A single histidine sat near the middle of the site, on a largely helical surface where tyrosines and greasy side chains alternated with charged ones. That surface belonged to our target, a nucleotide modification associated domain-containing protein from Gottschalkiaceae.

The target's sequence was: MIEFVEDSEEADNVYVDNNYTYVDNDKIRLHEGICKSLNHMYRAKNADYGDSFTKVREEYPNVVLIHLMEKIERLKTIDKNMTTKVDESREDTLKDIANYCIMELVEMQMENK

The starting design, an 87-residue minibinder, was: MKKARSLLLLVFFLAEDSYFSSSSVEEAAIDLILLKSVLKPFFDDEDYETMEKAINEILSLVKEAKSLEEFRELLKEKEKEYEEELE

Computed backbone of the complex, before any changes:
């Protein structure tokens, strides 16, 4: 019998009655898995890029914004052309956006070291 | 000349990212076309012309490349050409 036991930390959120509300433990698990996937993608890019993002950022502090705008335009194009094959391209584009945001946050934290 | 070197550093960084973000040369070409429109509001006309010229040359490389690997090789060669011309 699979029950709430596997998500004991989320048992606090099982409180309800007629007021019962699910905490979606699958979303927490998926969120964690996606973050791990993003880190894997970053490791591969870092092996090839080295310090290039950092060096470019020194000259063009807004470089992450340029990247994000490009990826957003691509996402808009994908959404206009909607088919099922577009879902994979859409997912890849969203992962790129997320990693550029994380890369900028990494640079900000490195500056604070 | 020093300013042109800096602008080209940015261009080649963004172009190499299109290689890493793409599954095909067609996809990389689309990214480079989008890059031109995205860059325009960030730079004055003179700087944009310098960057656009380089991006158009890179677009020619991606359209001639038979694979993403060949595109990356051509891109690295083009970047070296620019660095030598600006030295």
């Amino acid at each position: 019998m699979i029950e709430f036991v596997e998500d004991s930390e989320e048992a606090d959120n099982v409180y309800v009655d007629n007021n019962y509300t699910y905490v979606d433990n699958d979303k927490i698990r998926l969120h964690e898995g996606i973050c791990k996937s993003l880190n894997h993608m970053y490791r591969a890019k870092n092996a090839d890029y080295g310090d290039s993002f950092t060096k470019v950022r020194e000259e063009y502090p807004n470089v992450v914004l340029i990247h994000l705008m490009e990826k957003i335009e691509r996402l808009k194009t994908i959404d206009k052309n909607m088919t099922t094959k577009v879902d994979e391209s859409r997912e890849d584009t969203l992962k790129d956006i997320a990693n550029y945001c994380i890369m900028e946050l990494v640079e900000m934290q490195m500056e604070n070291k | 000349m020093k300013k042109a070197r800096s602008l080209l550093l940015l261009v080649f960084f963004l172009a190499e990212d299109s290689y890493f973000s793409s599954s095909s040369v067609e996809e990389a070409a689309i990214d480079l076309i989008l890059l031109k429109s995205v860059l325009k509001p960030f730079f004055d006309d003179e700087d944009y012309e310098t960057m656009e010229k380089a991006i158009n040359e890179i677009l020619s490389l991606v359209k001639e490349a038979k694979s993403l690997e060949e595109f990356r090789e051509l891109l690295k060669e083009k970047e070296k050409e620019y660095e030598e011309e600006l030295e």

The structures and every effect on binding described here came from computer prediction, not from the bench.

The binder began with two helices laid across the site. The first ran from the target's Tyr60, past His67, to Tyr49 and Tyr100, while the second covered the stretch from Leu65 to Arg74. Each variant was built on the best design so far, the baseline, and all mutations were in the binder.

The binder bearing Phe13→Thr and Phe20→Val was predicted to underperform the baseline. Phe13 had nestled among the target's Ser52, Phe53, Val56, Val63 and His67, and Phe20 had rested on its Asp48 and Tyr49. The smaller replacements only grazed the surface, probably leaving too much of it uncovered.

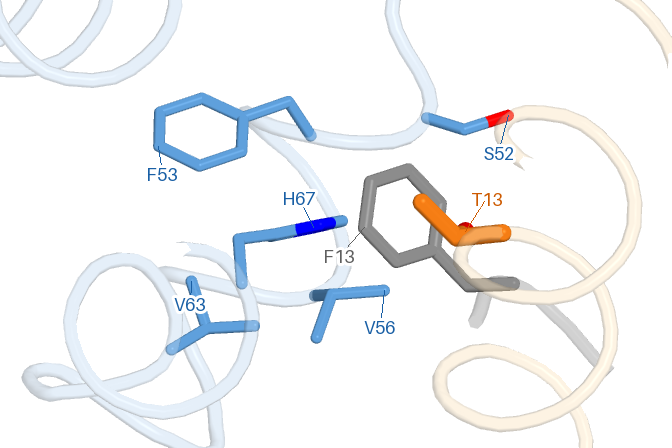
Phe13→Thr near the target's Ser52, Phe53, Val56, Val63 and His67, with the old side chain gray, the new one orange and target residues blue. Each close-up shows one of several predicted models, with close polar atoms joined by dashes; the text counts only contacts that most of the models share.

Asp17→Asn, Phe20→Tyr and Ser23→Arg, set against the baseline, came out stronger in the prediction. Asn17 gave up a salt bridge to the target's Lys71 but kept a hydrogen bond to its Tyr100. Tyr20 added a hydrogen bond to the target's Asp48, and Arg23 reached from a loop to pair with its acidic Glu88 and Asp92. The credit could not be divided, and all three were carried forward.

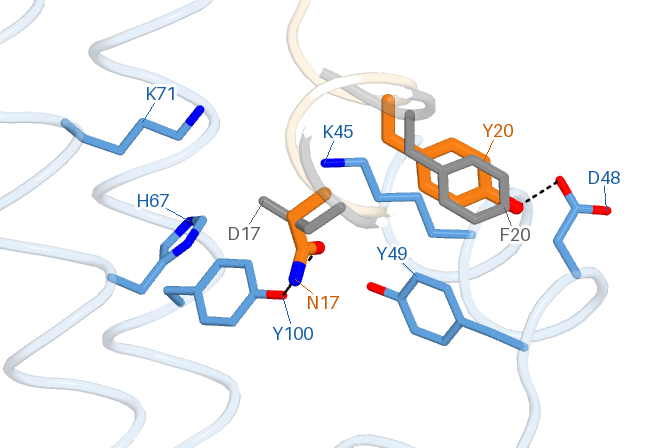
Asp17→Asn and Phe20→Tyr with the target's Lys45, Asp48, Tyr49, His67, Lys71 and Tyr100.

In the Leu7→Thr variant, the modelled bond with the target was weaker than in the baseline. Threonine kept the backbone hydrogen bond to the target's Tyr60 but no longer lay against it, and the binder's Ser6 lost a hydrogen bond to the same residue. The tyrosine seemed to prefer a longer, greasier neighbour.

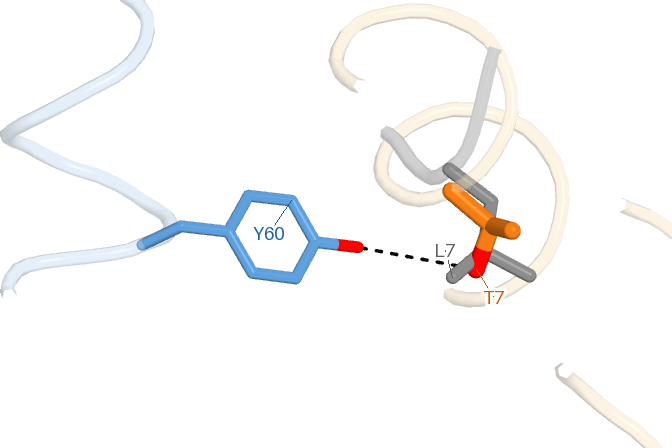
Leu7→Thr beside the target's Tyr60.

The model suggested that Phe13→Tyr left affinity for the target higher than before. The ring stayed among the target's Ser52, Phe53, Val56 and Val63, and it now hydrogen-bonded to His67. A hydroxyl plausibly suited a greasy pocket with a histidine at its edge, and Tyr13 joined the baseline.

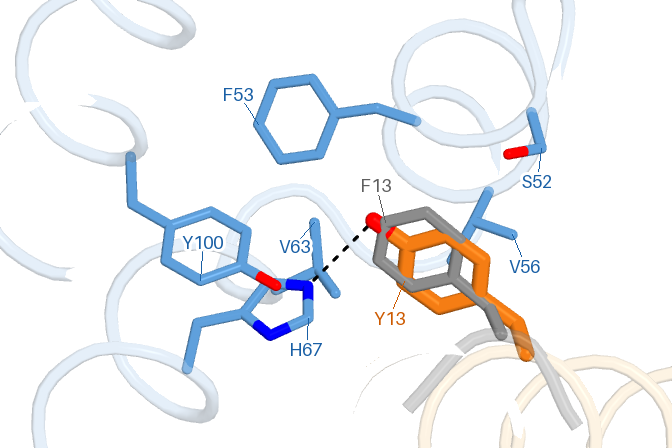
Phe13→Tyr among the target's Ser52, Phe53, Val56, Val63, His67 and Tyr100.

Introducing Ser6→Met, Leu10→Met, Tyr13→Leu and Tyr20→Glu sharply decreased predicted affinity. Leu13 reached only the target's Ser52 and Val56, and Met6 could not reproduce serine's hydrogen bonds to its Glu59 and Tyr60. Met10 picked up the target's Val56 and Glu20 paired with its Lys45, apparently too little in return.

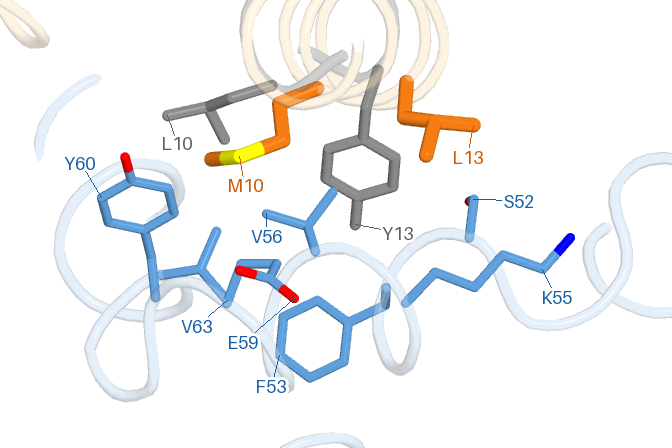
Tyr13→Leu and Leu10→Met with the target's Ser52, Phe53, Val56, Glu59, Tyr60 and Val63.

The binder bearing Asn17→Tyr, Glu27→Leu, Leu39→Met and Phe42→Met fell short of the baseline in the prediction. Tyr17 traded a hydrogen bond to the target's Tyr100 for broader packing, Leu27 gave up the salt bridge to its Arg74, and Met42 lost touch with its Met69. Met39 simply stayed on the target's Ile66. The lost polar pairings may have outweighed the added bulk.

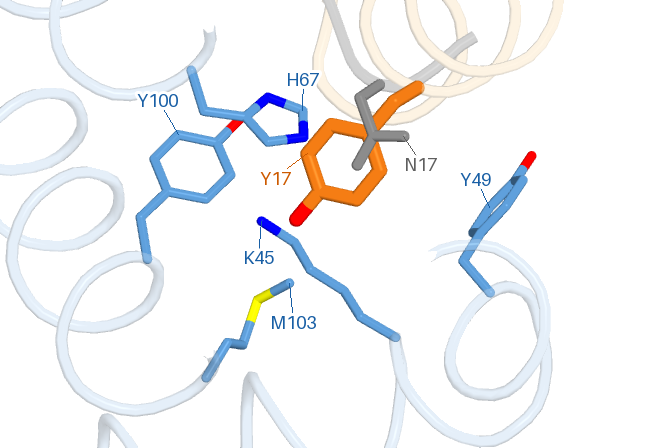
Asn17→Tyr near the target's Lys45, Tyr49, His67 and Tyr100.

Leu10→Val with Glu27→Gln, compared with the baseline, gave weaker computed binding. Gln27 still lay against the target's Arg74, but without a salt bridge. Val10 still touched the target's Tyr60, yet the binder's Ser6 and Leu7 lost their hydrogen bonds to it, perhaps because the shorter side chain changed how the helix sat.

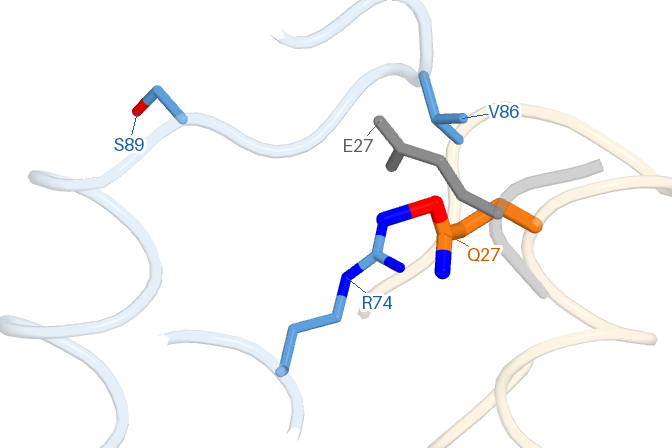
Glu27→Gln near the target's Arg74, Val86 and Ser89.

In the variant with Leu10→Val, Leu14→Ile, Ser21→Ala and Leu39→Arg, the predicted bond was far weaker than in the baseline. The model could not place this binder reliably, so there were no new contacts to read. One suspect was the charged arginine, put where Leu39 had touched the target's hydrophobic Ile66.

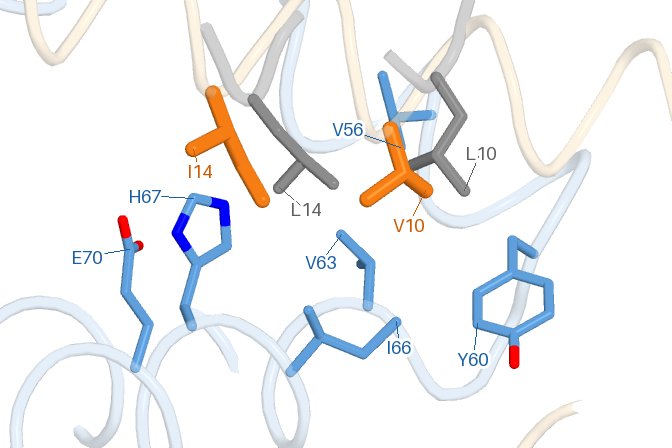
Leu10→Val and Leu14→Ile with the target's Val56, Tyr60, Val63, Ile66, His67 and Glu70.

The model suggested that Ser21→Glu and Leu34→Ile left affinity higher than before. Serine had hydrogen-bonded to the target's Lys71, whereas glutamate formed salt bridges to both Lys45 and Lys71 and a hydrogen bond to Tyr100. Those lysines presumably offset the like charge of the target's nearby Asp96. Ile34, meanwhile, spread from the target's Glu73 onto Glu70 and Arg74. Both mutations were kept.

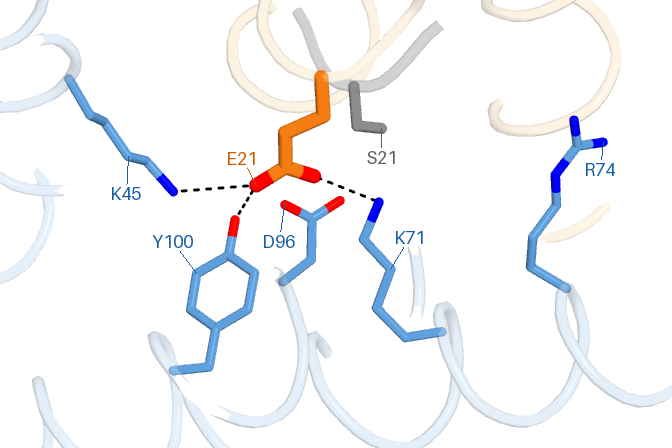
Ser21→Glu among the target's Lys45, Lys71, Arg74, Asp96 and Tyr100.

Introducing Leu7→Phe, Glu21→Leu, Glu27→Ser and Leu39→Ser greatly decreased modelled affinity. Phe7 lay against the target's Tyr60, but Leu21 forfeited both lysine salt bridges, Ser27 made a hydrogen bond to the target's Arg74 in place of a salt bridge, and Ser39 scarcely reached its Ile66. Charge pairing and hydrophobic cover went together, and either might have mattered.

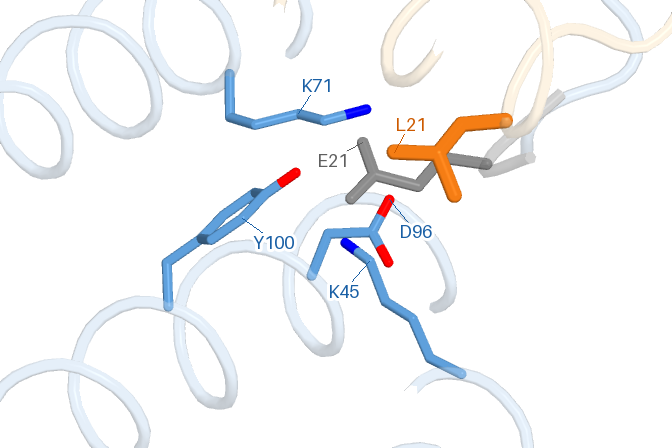
Glu21→Leu with the target's Lys45, Lys71, Asp96 and Tyr100.

The binder bearing Leu9→Lys and Glu27→Gln was predicted to perform much like the baseline, which stayed in place. Leu9 had only brushed the target, and Lys9 made no lasting contact. Gln27 again lost the salt bridge to the target's Arg74, this time at no evident cost. That hinted that Leu10→Val had been the trouble in the earlier pairing, although the baseline had since changed.

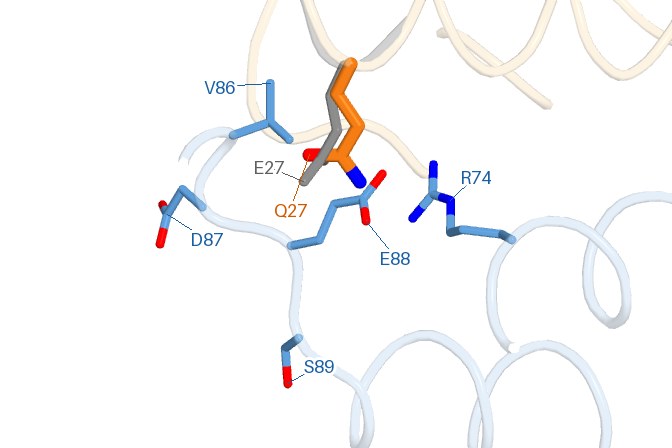
Glu27→Gln near the target's Arg74, Val86, Asp87, Glu88 and Ser89.

Ser18→Ile, Ile30→Glu and Leu35→Phe, measured against the baseline only by prediction, were stronger. Ile18 dropped a hydrogen bond to the target's Glu70, but Glu30 formed a salt bridge with its Arg74, and Phe35 settled onto its Ile66 and Glu70. The old side chains at 30 and 35 had hardly reached the target, so either gain could have helped. All three were adopted.

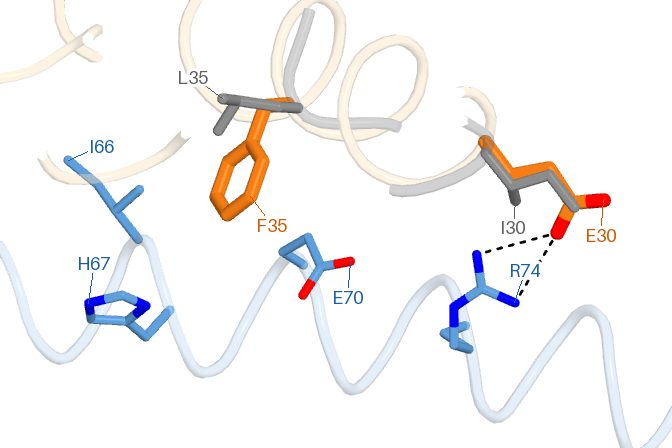
Leu35→Phe and Ile30→Glu with the target's Ile66, His67, Glu70 and Arg74.

In the variant with Leu7→Arg, Leu10→Arg, Phe35→Leu and Phe43→Tyr, the computed bond was far weaker than in the baseline. Arg10 still touched the target's Tyr60, but Arg7 lost contact, Tyr43 only skimmed it, and the binder's Ser6 lost its hydrogen bonds there. Leu35 also drew back from the target's Ile66 and Glu70. Two arginines were probably poor substitutes for the leucines around Tyr60.

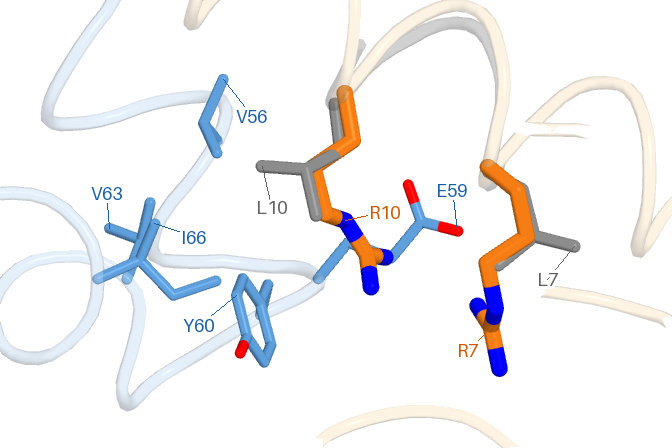
Leu10→Arg and Leu7→Arg near the target's Val56, Glu59, Tyr60, Val63 and Ile66.

The model suggested that Glu64→Lys left affinity about where it was. This position, on the binder's third helix, had no steady contact with the target under either charge, and the mutation was not kept.

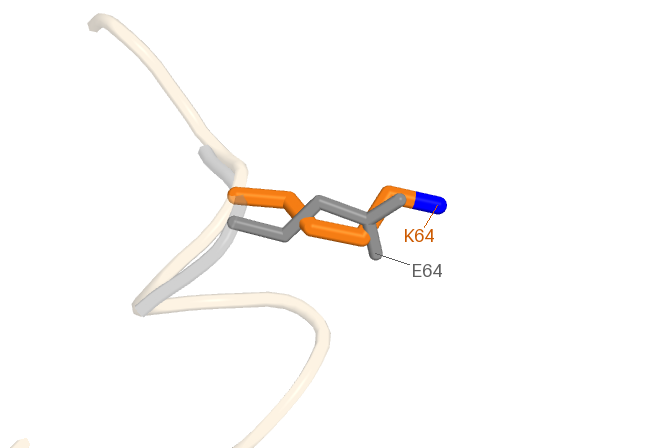
Glu64→Lys, with no target residue close enough to be drawn.

Introducing Leu9→Arg, Tyr13→His and Val38→Asn steeply decreased predicted affinity. Arg9 met the target's Val56, and His13 hydrogen-bonded to its Ser52 and His67 but no longer reached Val63. Asn38 largely let go of the target's Ile66, Met69 and Glu70, where valine had fitted snugly. Polar side chains were likely a poor match for these partly greasy spots.

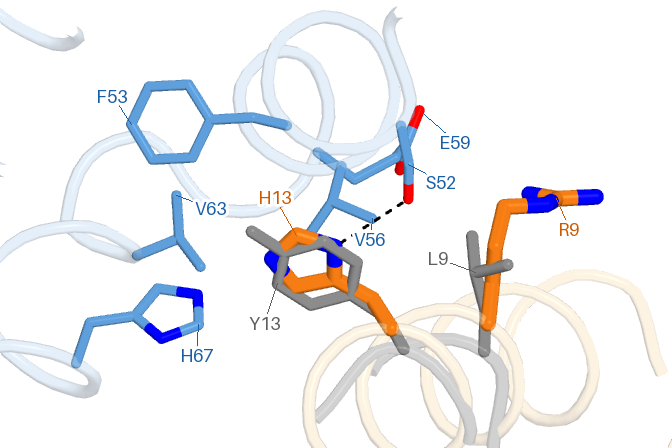
Tyr13→His and Leu9→Arg with the target's Ser52, Phe53, Val56, Glu59, Val63 and His67.

The binder bearing Tyr13→Leu and Ile34→Tyr was predicted to fall far below the baseline. No trustworthy arrangement of the complex emerged, so contacts could not explain it. Leucine at 13 had now featured in two large losses, though never alone, and a tyrosine at 34 may also have been too bulky.

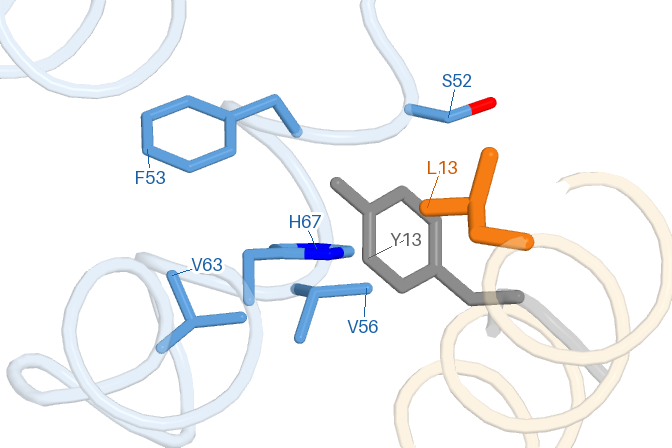
Tyr13→Leu among the target's Ser52, Phe53, Val56, Val63 and His67.

Ser6→Asn, Leu7→Phe and Leu14→Thr, next to the baseline, were far weaker in the model. Asn6 held the target's Glu59 but not its Tyr60, although Phe7 lay against that tyrosine. Thr14 left the target's Ile66 and hydrogen-bonded to its His67, while the binder's Tyr13 lost its own bond to that histidine. The new hydroxyl may have displaced a more useful partner.

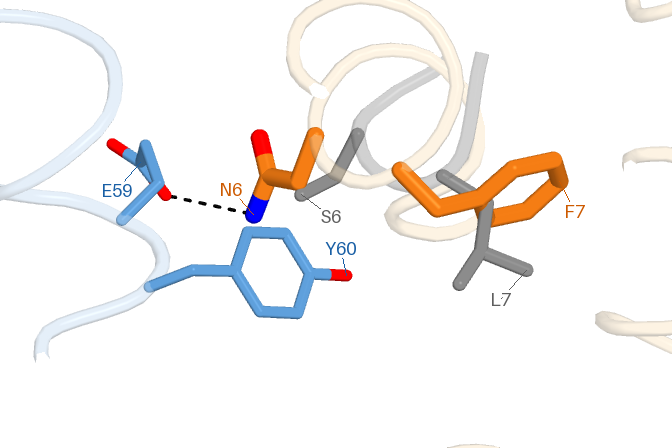
Ser6→Asn and Leu7→Phe beside the target's Glu59 and Tyr60.

In the variant with Leu9→Lys, Glu16→Ala, Asp31→Ser and Phe35→Leu, the predicted bond was stronger than in the baseline. Asp31 had paired with the target's Arg74 but sat close to the like charge of its Glu70, and Ser31 replaced that repulsion with a hydrogen bond to Glu70. Ala16 gained packing and a backbone hydrogen bond with the target's Tyr49. Lys9 stayed clear of the target and Leu35 barely reached it, so the gain more likely came from 16 or 31, and a ring at 35 was evidently dispensable. All four were kept.

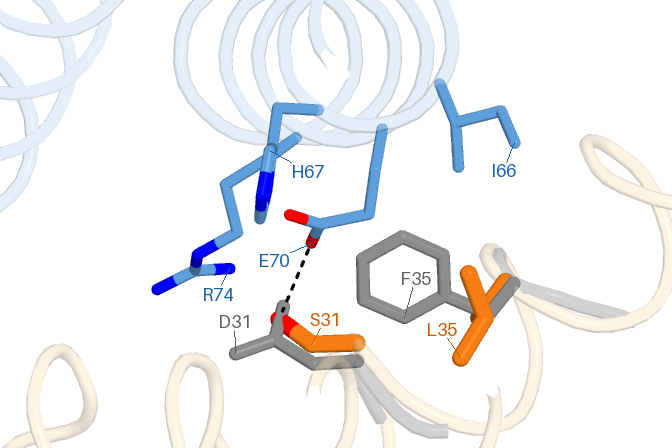
Asp31→Ser and Phe35→Leu with the target's Ile66, His67, Glu70 and Arg74.

That variant was the best overall, with a confidently modelled interface and predicted binding far stronger than the starting design's.

Its sequence was: MKKARSLLKLVFYLAANIYYESRSVEEAAESLIILKSVLKPFFDDEDYETMEKAINEILSLVKEAKSLEEFRELLKEKEKEYEEELE

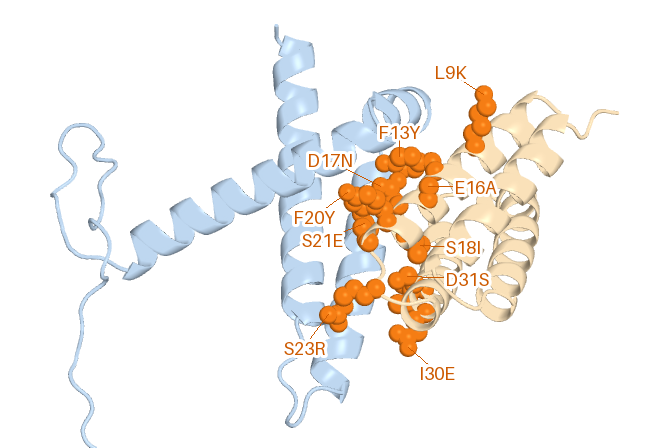
The whole final complex, with the target pale blue, the binder pale orange and the side chains that differ from the start as orange spheres.

So what did this target want? The predictions favored tyrosine at binder position 13, filling the pocket by the target's Phe53 and Val56 and hydrogen-bonding to its His67. They favored Ser6, Leu7, Leu10 and Phe43 around the target's Tyr60, and every weaker variant with a readable structure had lost a hydrogen bond to that tyrosine, whether as cause or symptom. They also favored hydrophobic side chains at binder positions 14, 38, 39 and 42, over the target's patch around Ile66.

On the polar side, with evidence only from grouped mutations, they favored binder Glu21 between the target's Lys45 and Lys71, Glu30 near its Arg74, Arg23 toward its acidic stretch, and a neutral Ser31 facing its Glu70. The binder's Ala16, Asn17 and Tyr20 covered the region of the target's Tyr49 and Tyr100, while positions 9, 27, 35 and 64 looked more forgiving. What the predictions argued against was shrinking the ring at 13, disturbing the hold on the target's Tyr60, and putting polar or charged side chains where the binder met the greasy surface around the target's Ile66.